# Designing a nanobody against a bacterial pyrophosphokinase

When nonpolar side chains lie among charged groups and exposed backbone, a binder has to bury the former without leaving the latter short of partners. That is the problem at this site on 2-amino-4-hydroxy-6-hydroxymethyldihydropteridine pyrophosphokinase from Verrucomicrobiota. All structures and outcomes here come from computation, not measurement.

Target sequence: MKVGIGVGTNQGKREEQIREALAFLKRLTEGEHFLCSSIWETEPVDCPIGSPPFLNCVVEIDTSLSSRSLLQRLQDFEISQGRLPLSEREKNGPRPIDLDILYYGSNIIVEPDLLIPHPRICQRRFVLGPLAEIRPELILPGYSKTIKSLLHELDKNNTRLDKTPEK

Starting nanobody: EVQLVESGGGLVQPGGSLRLSCAASDYTFDFTVAGWYRQAPGKGREFVAAITIVGATVYADSVKGRFTISRDNSKNTVYLQMNSLRAEDTAVYYCAAADRYQSRLAYWGQGTQVTVSS

In silico complex, binder last:
């Protein structure tokens, strides 16, 4: 089963946290299948002023785990990283690494705590961009357009409203 | 606060039909996923059907071919057409949804009773 996983962090040693997550996902994949996007740096949205930028990437692995078992493995990894030396600031505690299931083969899964495809993929440039690097021609269940086309539409509709950094 | 309100439940004979509706209290509510769960007495809540904002549908095996989920985007309303009803379909049916800001089913209705009985 080909599974897309979003990886994001904005706390602590962000690059090190990404590297640890990628190592974990590389051990989790079956066989040799491991696609990884470049790392994107994005501005925090809906975060306190002064929040550090996010680092994001997208990975595709091959797994025989069920979607529920995969979710548990990802959550266990997140917990293990959240108990690490969060350089906590009393008001701005660090956010640990986030691992999100973006898609699970061509399946649609609707469980109270697990929605696949991830419901916000098409609204998030920091997901579509990295995903387009590794799977530009992917068509998610229920969609008629490729990831590349969805990214183009997102950029068209939101370039002025999403307030990209301007100099 | 957004509330989901189900309607259309009732008493029906085996083989009959009912159409459930689920409407959001806030007409500006824009769901990315909406669906139906049901709970029979003494049982856990089980998935029935769901529809995404792009119209993709998924059904539990027990209802495929008998139930149809649909949506009316202009009214932010989701429907469940239930045909060929059986006694085992007797349950409270709950509407549930996620909006574009949620990655889980964060909104739940209070439920509507469906009873299939002679």
């Amino acid at each position: 089963m080909k599974v897309g996983i979003g990886v994001g962090t904005n706390q602590g040693k962000r690059e090190e946290q990404i590297r640890e997550a990628l190592a974990f996902l590389k051990r989790l994949t079956e066989g040799e299948h491991f696609l990884c996007s470049s790392i994107w740096e994005t501005e925090p949205v809906d975060c306190p002023i002064g929040s550090p930028p996010f680092l994001n990437c997208v990975v595709e692995i091959d797994t025989s785990l069920s979607s529920r078992s995969l979710l548990q493995r990802l959550q266990d990894f997140e917990i293990s990283q959240g108990r690490l030396p969060l350089s906590e600031r009393e008001k701005n505690g660090p956010r640990p690494i986030d691992l999100d299931i973006l898609y699970y083969g061509s399946n649609i899964i609707v469980e109270p705590d697990l929605l696949i495809p991830h419901p916000r993929i098409c609204q998030r440039r920091f997901v579509l961009g990295p995903l387009a690097e590794i799977r530009p021609e992917l068509i998610l269940p229920g969609y008629s357009k490729t990831i590349k086309s969805l990214l183009h539409e997102l950029d068209k509709n939101n370039t002025r409203l999403d307030k990209t950094p301007e100099k | 606060e957004v509330q989901l309100v189900e309607s259309g439940g009732g008493l029906v004979q085996p083989g009959g039909s009912l159409r459930l509706s689920c409407a959001a209290s806030d007409y500006t509510f824009d769901f990315t996923v909406a669906g139906w769960y049901r709970q029979a007495p003494g049982k856990g809540r089980e998935f029935v059907a769901a529809i995404t904002i792009v119209g993709a549908t998924v059904y539990a095996d027990s209802v495929k071919g008998r139930f149809t989920i649909s949506r009316d985007n202009s009214k932010n309303t989701v429907y469940l057409q239930m045909n060929s009803l059986r006694a085992e379909d007797t349950a409270v049916y709950y509407c549930a949804a996620a909006d574009r800001y949620q990655s889980r089913l964060a909104y739940w209705g209070q439920g509507t009773q469906v009873t299939v009985s002679s």

Residues are numbered sequentially along each chain, not by an antibody scheme. At the start, the binder's V33, F47, A50 and L105 gather around target V110, whose backbone is hydrogen-bonded to binder Y37. Each mutant is made from the best design so far and compared with it.

## A56Y/Y101R/R104N

Q: What happens with A56Y/Y101R/R104N, which adds a ring to CDR2 and moves a positive charge within CDR3?

A: The mutant is predicted to bind far worse. Beforehand, the backbone of binder Y101 hydrogen-bonds to target R120, while binder A56 and R104 only graze the surface. The mutant cannot be placed reliably, so its contacts are unknown and no single mutation can be blamed.

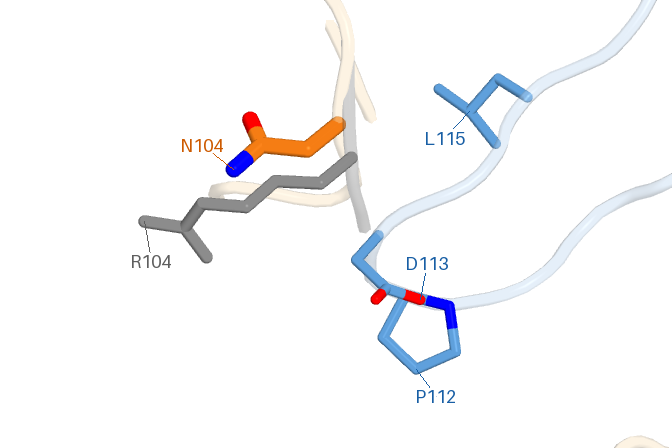
R104N near target P112, D113 and L115, with the old side chain gray, the new one orange and target residues blue. These views use one predicted model apiece and draw its polar contacts as dashes; the discussion ignores those that don't recur across predictions.

## Q102Y

Q: How does Q102Y, an aromatic ring in place of an amide in CDR3, fare?

A: Predicted binding is about the same, and the mutation is not kept. Glutamine brushes target P119 and R120, and tyrosine only brushes P119, so the ring apparently finds little to bury.

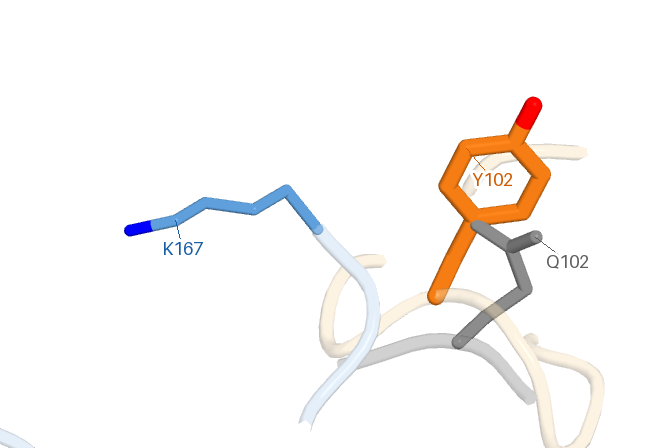
Q102Y, shown with target K167.

## A56S/R104S/L105K

Q: What follows from A56S/R104S/L105K, with a serine each in CDR2 and CDR3 and a lysine replacing a CDR3 leucine?

A: Far worse binding is predicted, with no dependable pose. Binder L105 normally rests against target V110, P112 and L115 and shares a backbone hydrogen bond with P112. A charge plausibly suits that nonpolar patch poorly, though the serines, both at marginal contacts, may contribute.

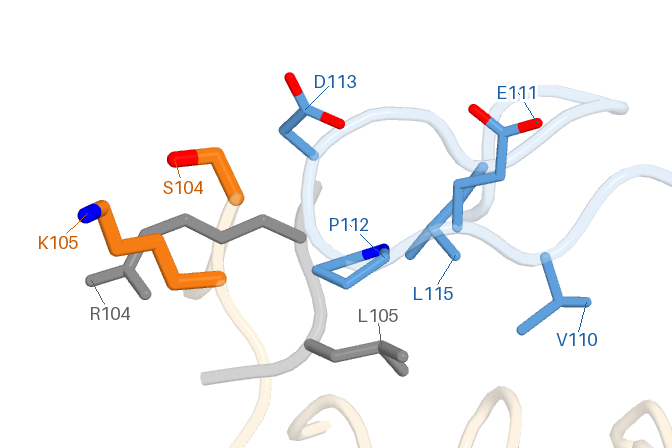
L105K/R104S overlaid on the earlier design's pose, near target V110, P112, D113 and L115.

## A50T/V54K/Y101F

Q: What does A50T/V54K/Y101F do by making CDR2 more polar and removing a hydroxyl from CDR3?

A: This mutant is predicted to bind far worse. In the starting design, binder A50 meets target V110, binder V54 lies on target G142 and Y143, and binder Y101 bonds through its backbone. Larger, more polar side chains may upset the CDR2 packing, but the new pose is too uncertain to tell.

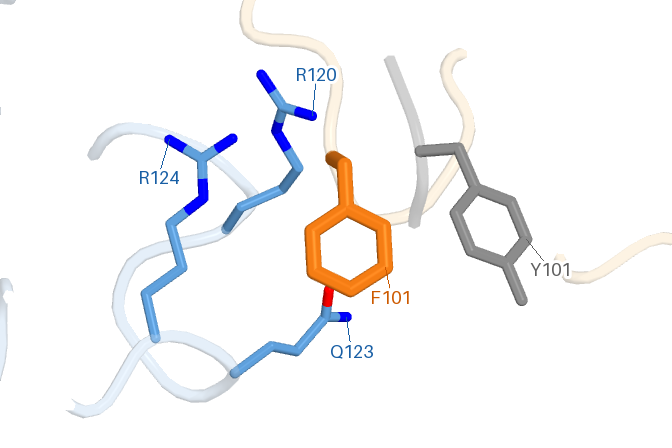
Y101F overlaid on the earlier design's pose, with target R120, Q123 and R124.

## V33M/R104E/L105H

Q: How does V33M/R104E/L105H compare, with a longer CDR1 side chain and, in CDR3, a reversed charge and a polar ring?

A: It is predicted to bind worse, and no trustworthy pose emerges. Binder V33 and L105 both pack against target V110 before the change, so disturbing that cluster is one possible cause. The charge reversal at the lightly touching binder position 104 cannot be judged separately.

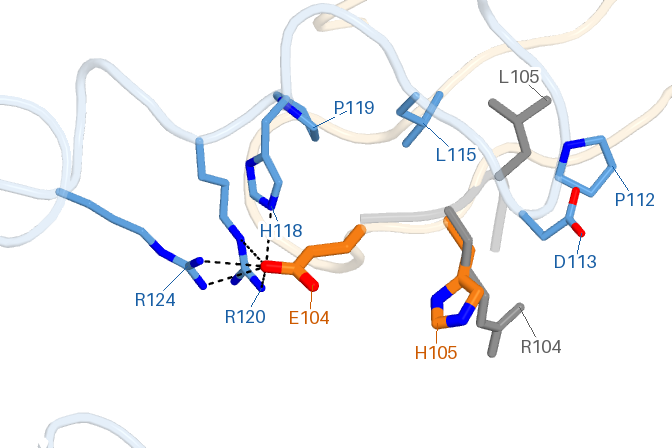
R104E/L105H with target residues including P112, D113, L115 and P119.

## V54T

Q: What comes of V54T, which trades a methyl for a hydroxyl in CDR2?

A: The prediction hardly moves, so valine stays. Threonine keeps the packing against target Y143 and replaces packing against target G142 with a hydrogen bond to its backbone. The new bond may only repay the cost of taking the hydroxyl out of water.

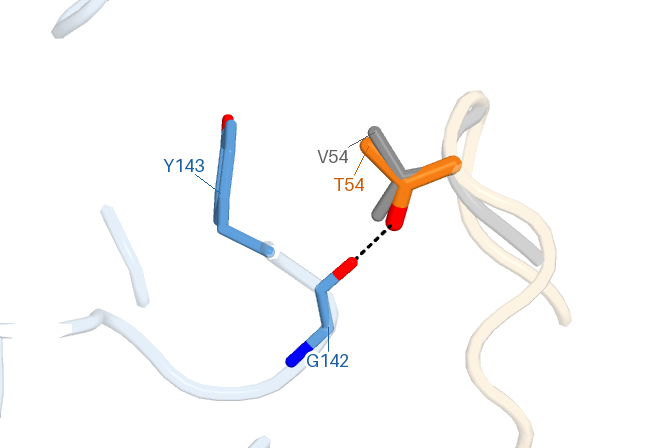
V54T beside target G142 and Y143.

## Q102G

Q: What if Q102G removes this CDR3 side chain altogether?

A: The mutant is predicted to bind better and becomes the best design so far. Glycine itself only skims target L115, H118 and P119, but the pose shifts. In CDR1, binder D30 gains a salt bridge with target R120 and a hydrogen bond to target Q123, and binder T32 settles against R120. Binder F47 loses its packing against target V110, and binder Y101 its bond to R120.

Since tyrosine at position 102 makes little difference, the benefit may come from glycine's small size or backbone freedom, which could let the binder reseat.

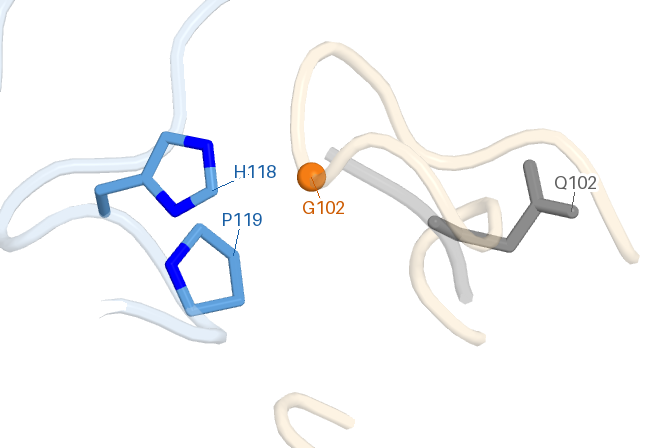
Q102G near target H118 and P119.

## R100H/Y101Q/R104P

Q: How does the design respond to R100H/Y101Q/R104P, all in CDR3?

A: Its predicted binding is far worse. Binder position 100 keeps its backbone hydrogen bond to target R120 but loses the one to R124, and position 101 loses the backbone bond it now makes to target H118. Binder D30, T32 and I53 also lose contacts, with target Q123, R120 and C122 respectively. Binder position 104 remains peripheral, though proline could constrain the loop; the mutations' effects cannot be separated.

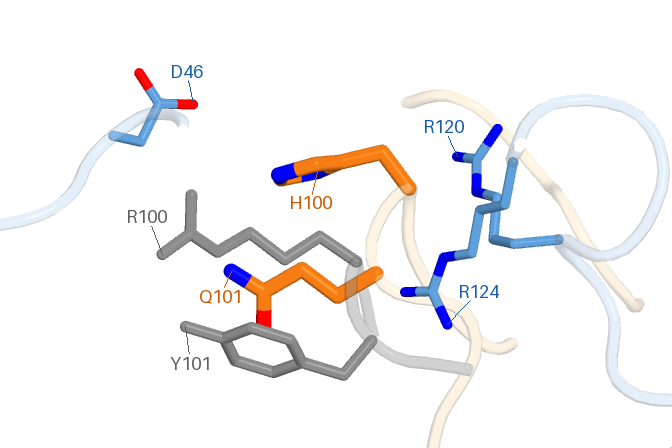
Y101Q/R100H with target D46, R120 and R124.

## R100E

Q: What is the effect of R100E, a charge reversal in CDR3?

A: Better binding is predicted, and R100E is carried forward with Q102G. Both residues hydrogen-bond through their backbone to target R120 and R124, so the contacts do not explain the gain. A reasonable inference is that a negative charge suits the neighborhood of these arginines better than a positive one.

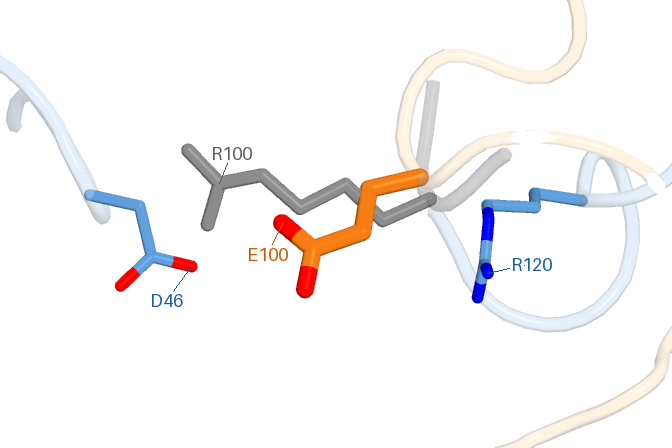
R100E with target D46 and R120.

## A98Q

Q: What happens when A98Q puts a longer, polar side chain near the start of CDR3?

A: The mutant is predicted to bind far worse. Alanine sits against target P119, whereas glutamine leaves the binder without a reliable placement. There may simply be too little room for it.

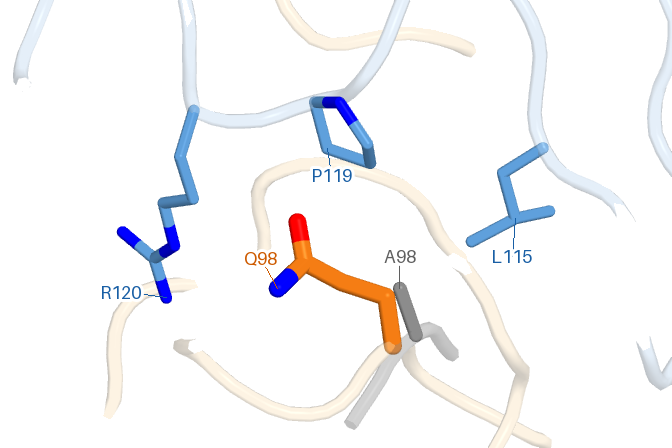
A98Q with target L115, P119 and R120.

## T52I

Q: Where does T52I, a more hydrophobic residue in CDR2, leave the design?

A: It is predicted to bind about as well as before, and threonine is retained. Isoleucine turns a glancing contact with target I108 into real packing, and binder A56 comes to rest on target G142. Added contact evidently need not improve the prediction.

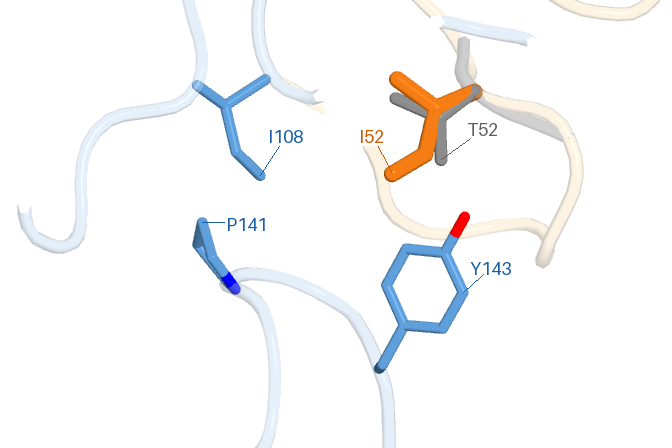
T52I near target I108, P141 and Y143.

## T32N/I53P/E100L

Q: What results from T32N/I53P/E100L, one mutation in each CDR?

A: Binding is predicted to be far worse. Binder position 32 stops packing against target R120, position 53 moves from target C122 and Q123 to P119, and position 100 loses its backbone bond to target R124. Binder D30 also loses its salt bridge and hydrogen bond, and binder A98 its packing. The hold around target R120 seems to loosen broadly, with no one mutation isolated as the cause.

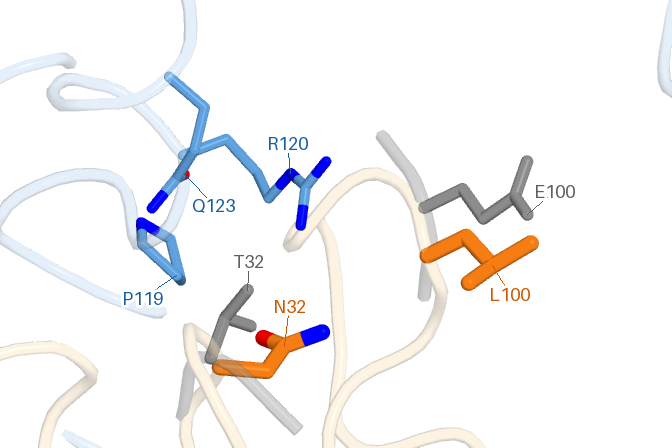
E100L/T32N with target P119, R120 and Q123.

## A98S

Q: How does A98S, which adds a hydroxyl in CDR3, turn out?

A: This mutant is predicted to bind worse. Serine still packs against target P119, but binder I53 loses its packing against target Q123. Together with the larger setback from glutamine, this suggests that binder position 98 suits something both small and nonpolar.

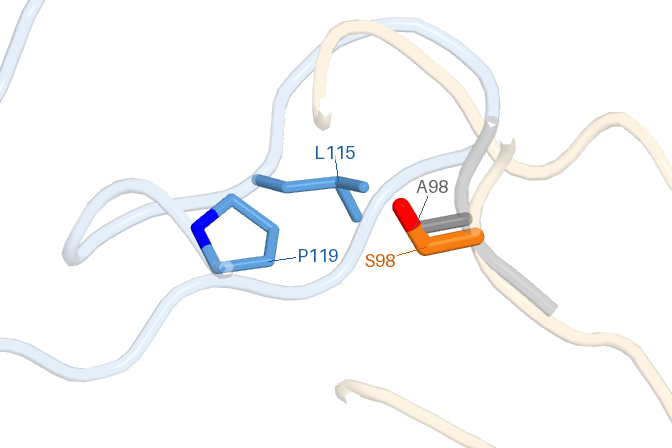
A98S beside target L115 and P119.

## D99R

Q: What about D99R, which turns a short acid in CDR3 into a long base?

A: The prediction is for far worse binding, with no credible pose. Aspartate makes only slight contact with target R120, which does not explain so large an effect. Repulsion from that arginine, added bulk or an altered loop shape could each be responsible.

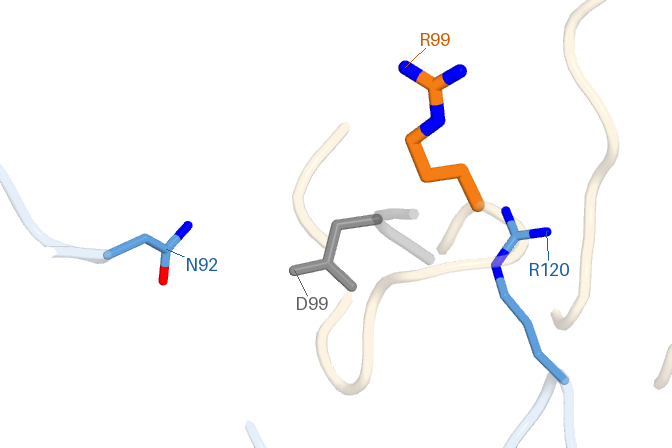
D99R overlaid on the earlier design's pose, with target N92 and R120.

## V33T/Y101E/S103A

Q: What does V33T/Y101E/S103A bring, with a hydroxyl in CDR1 and an acid and an alanine in CDR3?

A: The mutant is predicted to bind better and is now the best design so far. Binder E101 keeps the backbone bond to target H118 and adds a salt bridge with target R95. Binder T33 packs against target V110 and P119 as valine does, and binder A103 stays marginal, while binder L105 loses its packing against V110. The salt bridge is an appealing explanation, but Y101E is not tested alone.

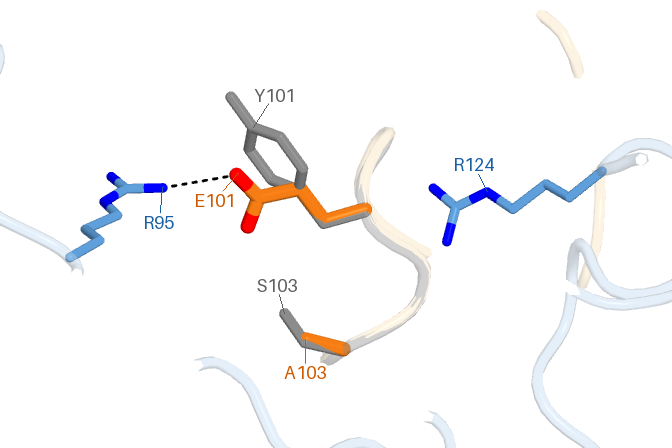
Y101E/S103A with target R95 and R124.

## T52F

Q: How does T52F, an aromatic ring in CDR2, affect the design?

A: It is predicted to bind worse. Where threonine only grazes target I108, phenylalanine lies against target I108, V110, I116 and P117, and binder A56 gains packing against target G142. However, binder T33 loses its packing against V110, and binder V54 against G142. Since isoleucine is tolerated, the larger ring may be displacing its neighbors.

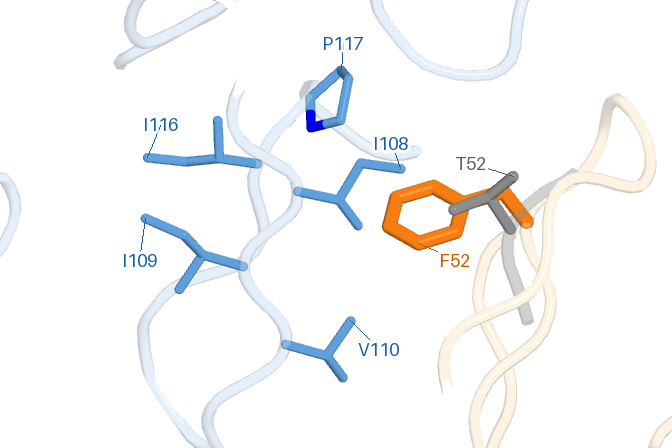
T52F among target I108, I109, V110, I116 and P117.

## E100L

Q: What does E100L do alone, replacing a CDR3 acid with a nonpolar side chain?

A: Worse binding is predicted, so glutamate stays. Leucine preserves the backbone bonds to target R120 and R124 and even adds packing against target D46. That glutamate outdoes both leucine and arginine supports the inference that negative charge helps here.

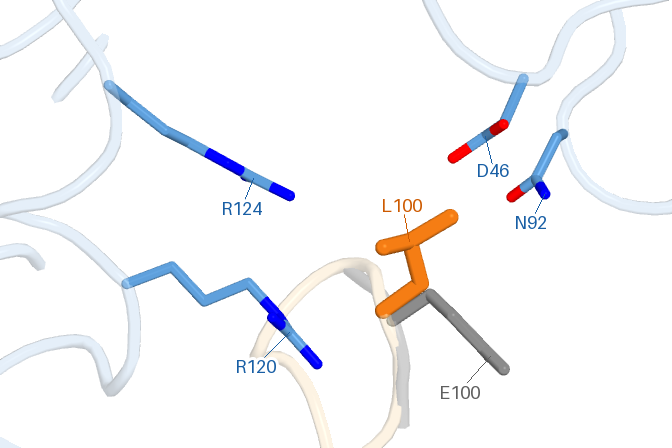
E100L with target D46, N92, R120 and R124.

## The design with V33T/R100E/Y101E/Q102G/S103A

The best design overall carries V33T/R100E/Y101E/Q102G/S103A. It is predicted to bind far better than the starting nanobody, and its interface is modelled with confidence.

Final sequence: EVQLVESGGGLVQPGGSLRLSCAASDYTFDFTTAGWYRQAPGKGREFVAAITIVGATVYADSVKGRFTISRDNSKNTVYLQMNSLRAEDTAVYYCAAADEEGARLAYWGQGTQVTVSS

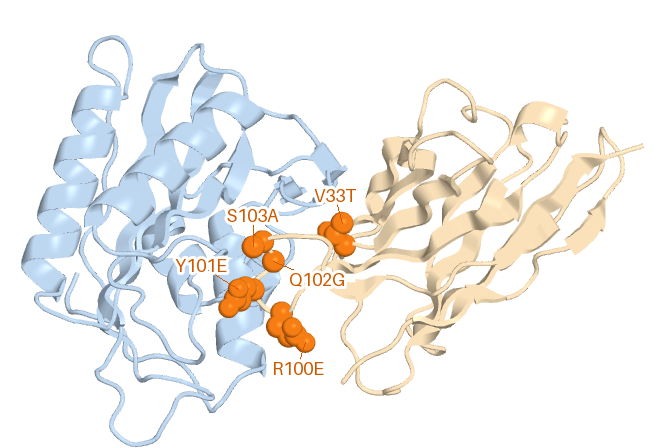
The whole final complex, with the target pale blue, the binder pale orange and side chains that differ from the start as orange spheres.

## What this target wants from a binder

The predictions favor compact packing over the target's nonpolar residues. Binder T33, F47 and A50 cover target V110, with binder Y37 bonded to its backbone. Binder L105 lies on target P112 and L115, and binder A98 offers target P119 a small nonpolar side chain. In CDR2, the branched I53, V54 and V58 meet target C122 and Q123, G142 and Y143, and I108 respectively.

Near the target's arginines, the predictions favor acids. Binder D30 pairs with target R120 and binder E101 with target R95, while the backbone of binder D99 through E101 bonds to target H118, R120 and R124. Glycine is preferred at binder position 102, perhaps because it permits this arrangement.

They disfavor arginine at binder positions 99 and 100, leucine at 100, larger or polar residues at 98, and phenylalanine at 52. Polar replacements for binder L105 also look risky, though they appear only in combination. Throughout, suitable charge and fit appear to guide predicted binding better than the sheer amount of contact.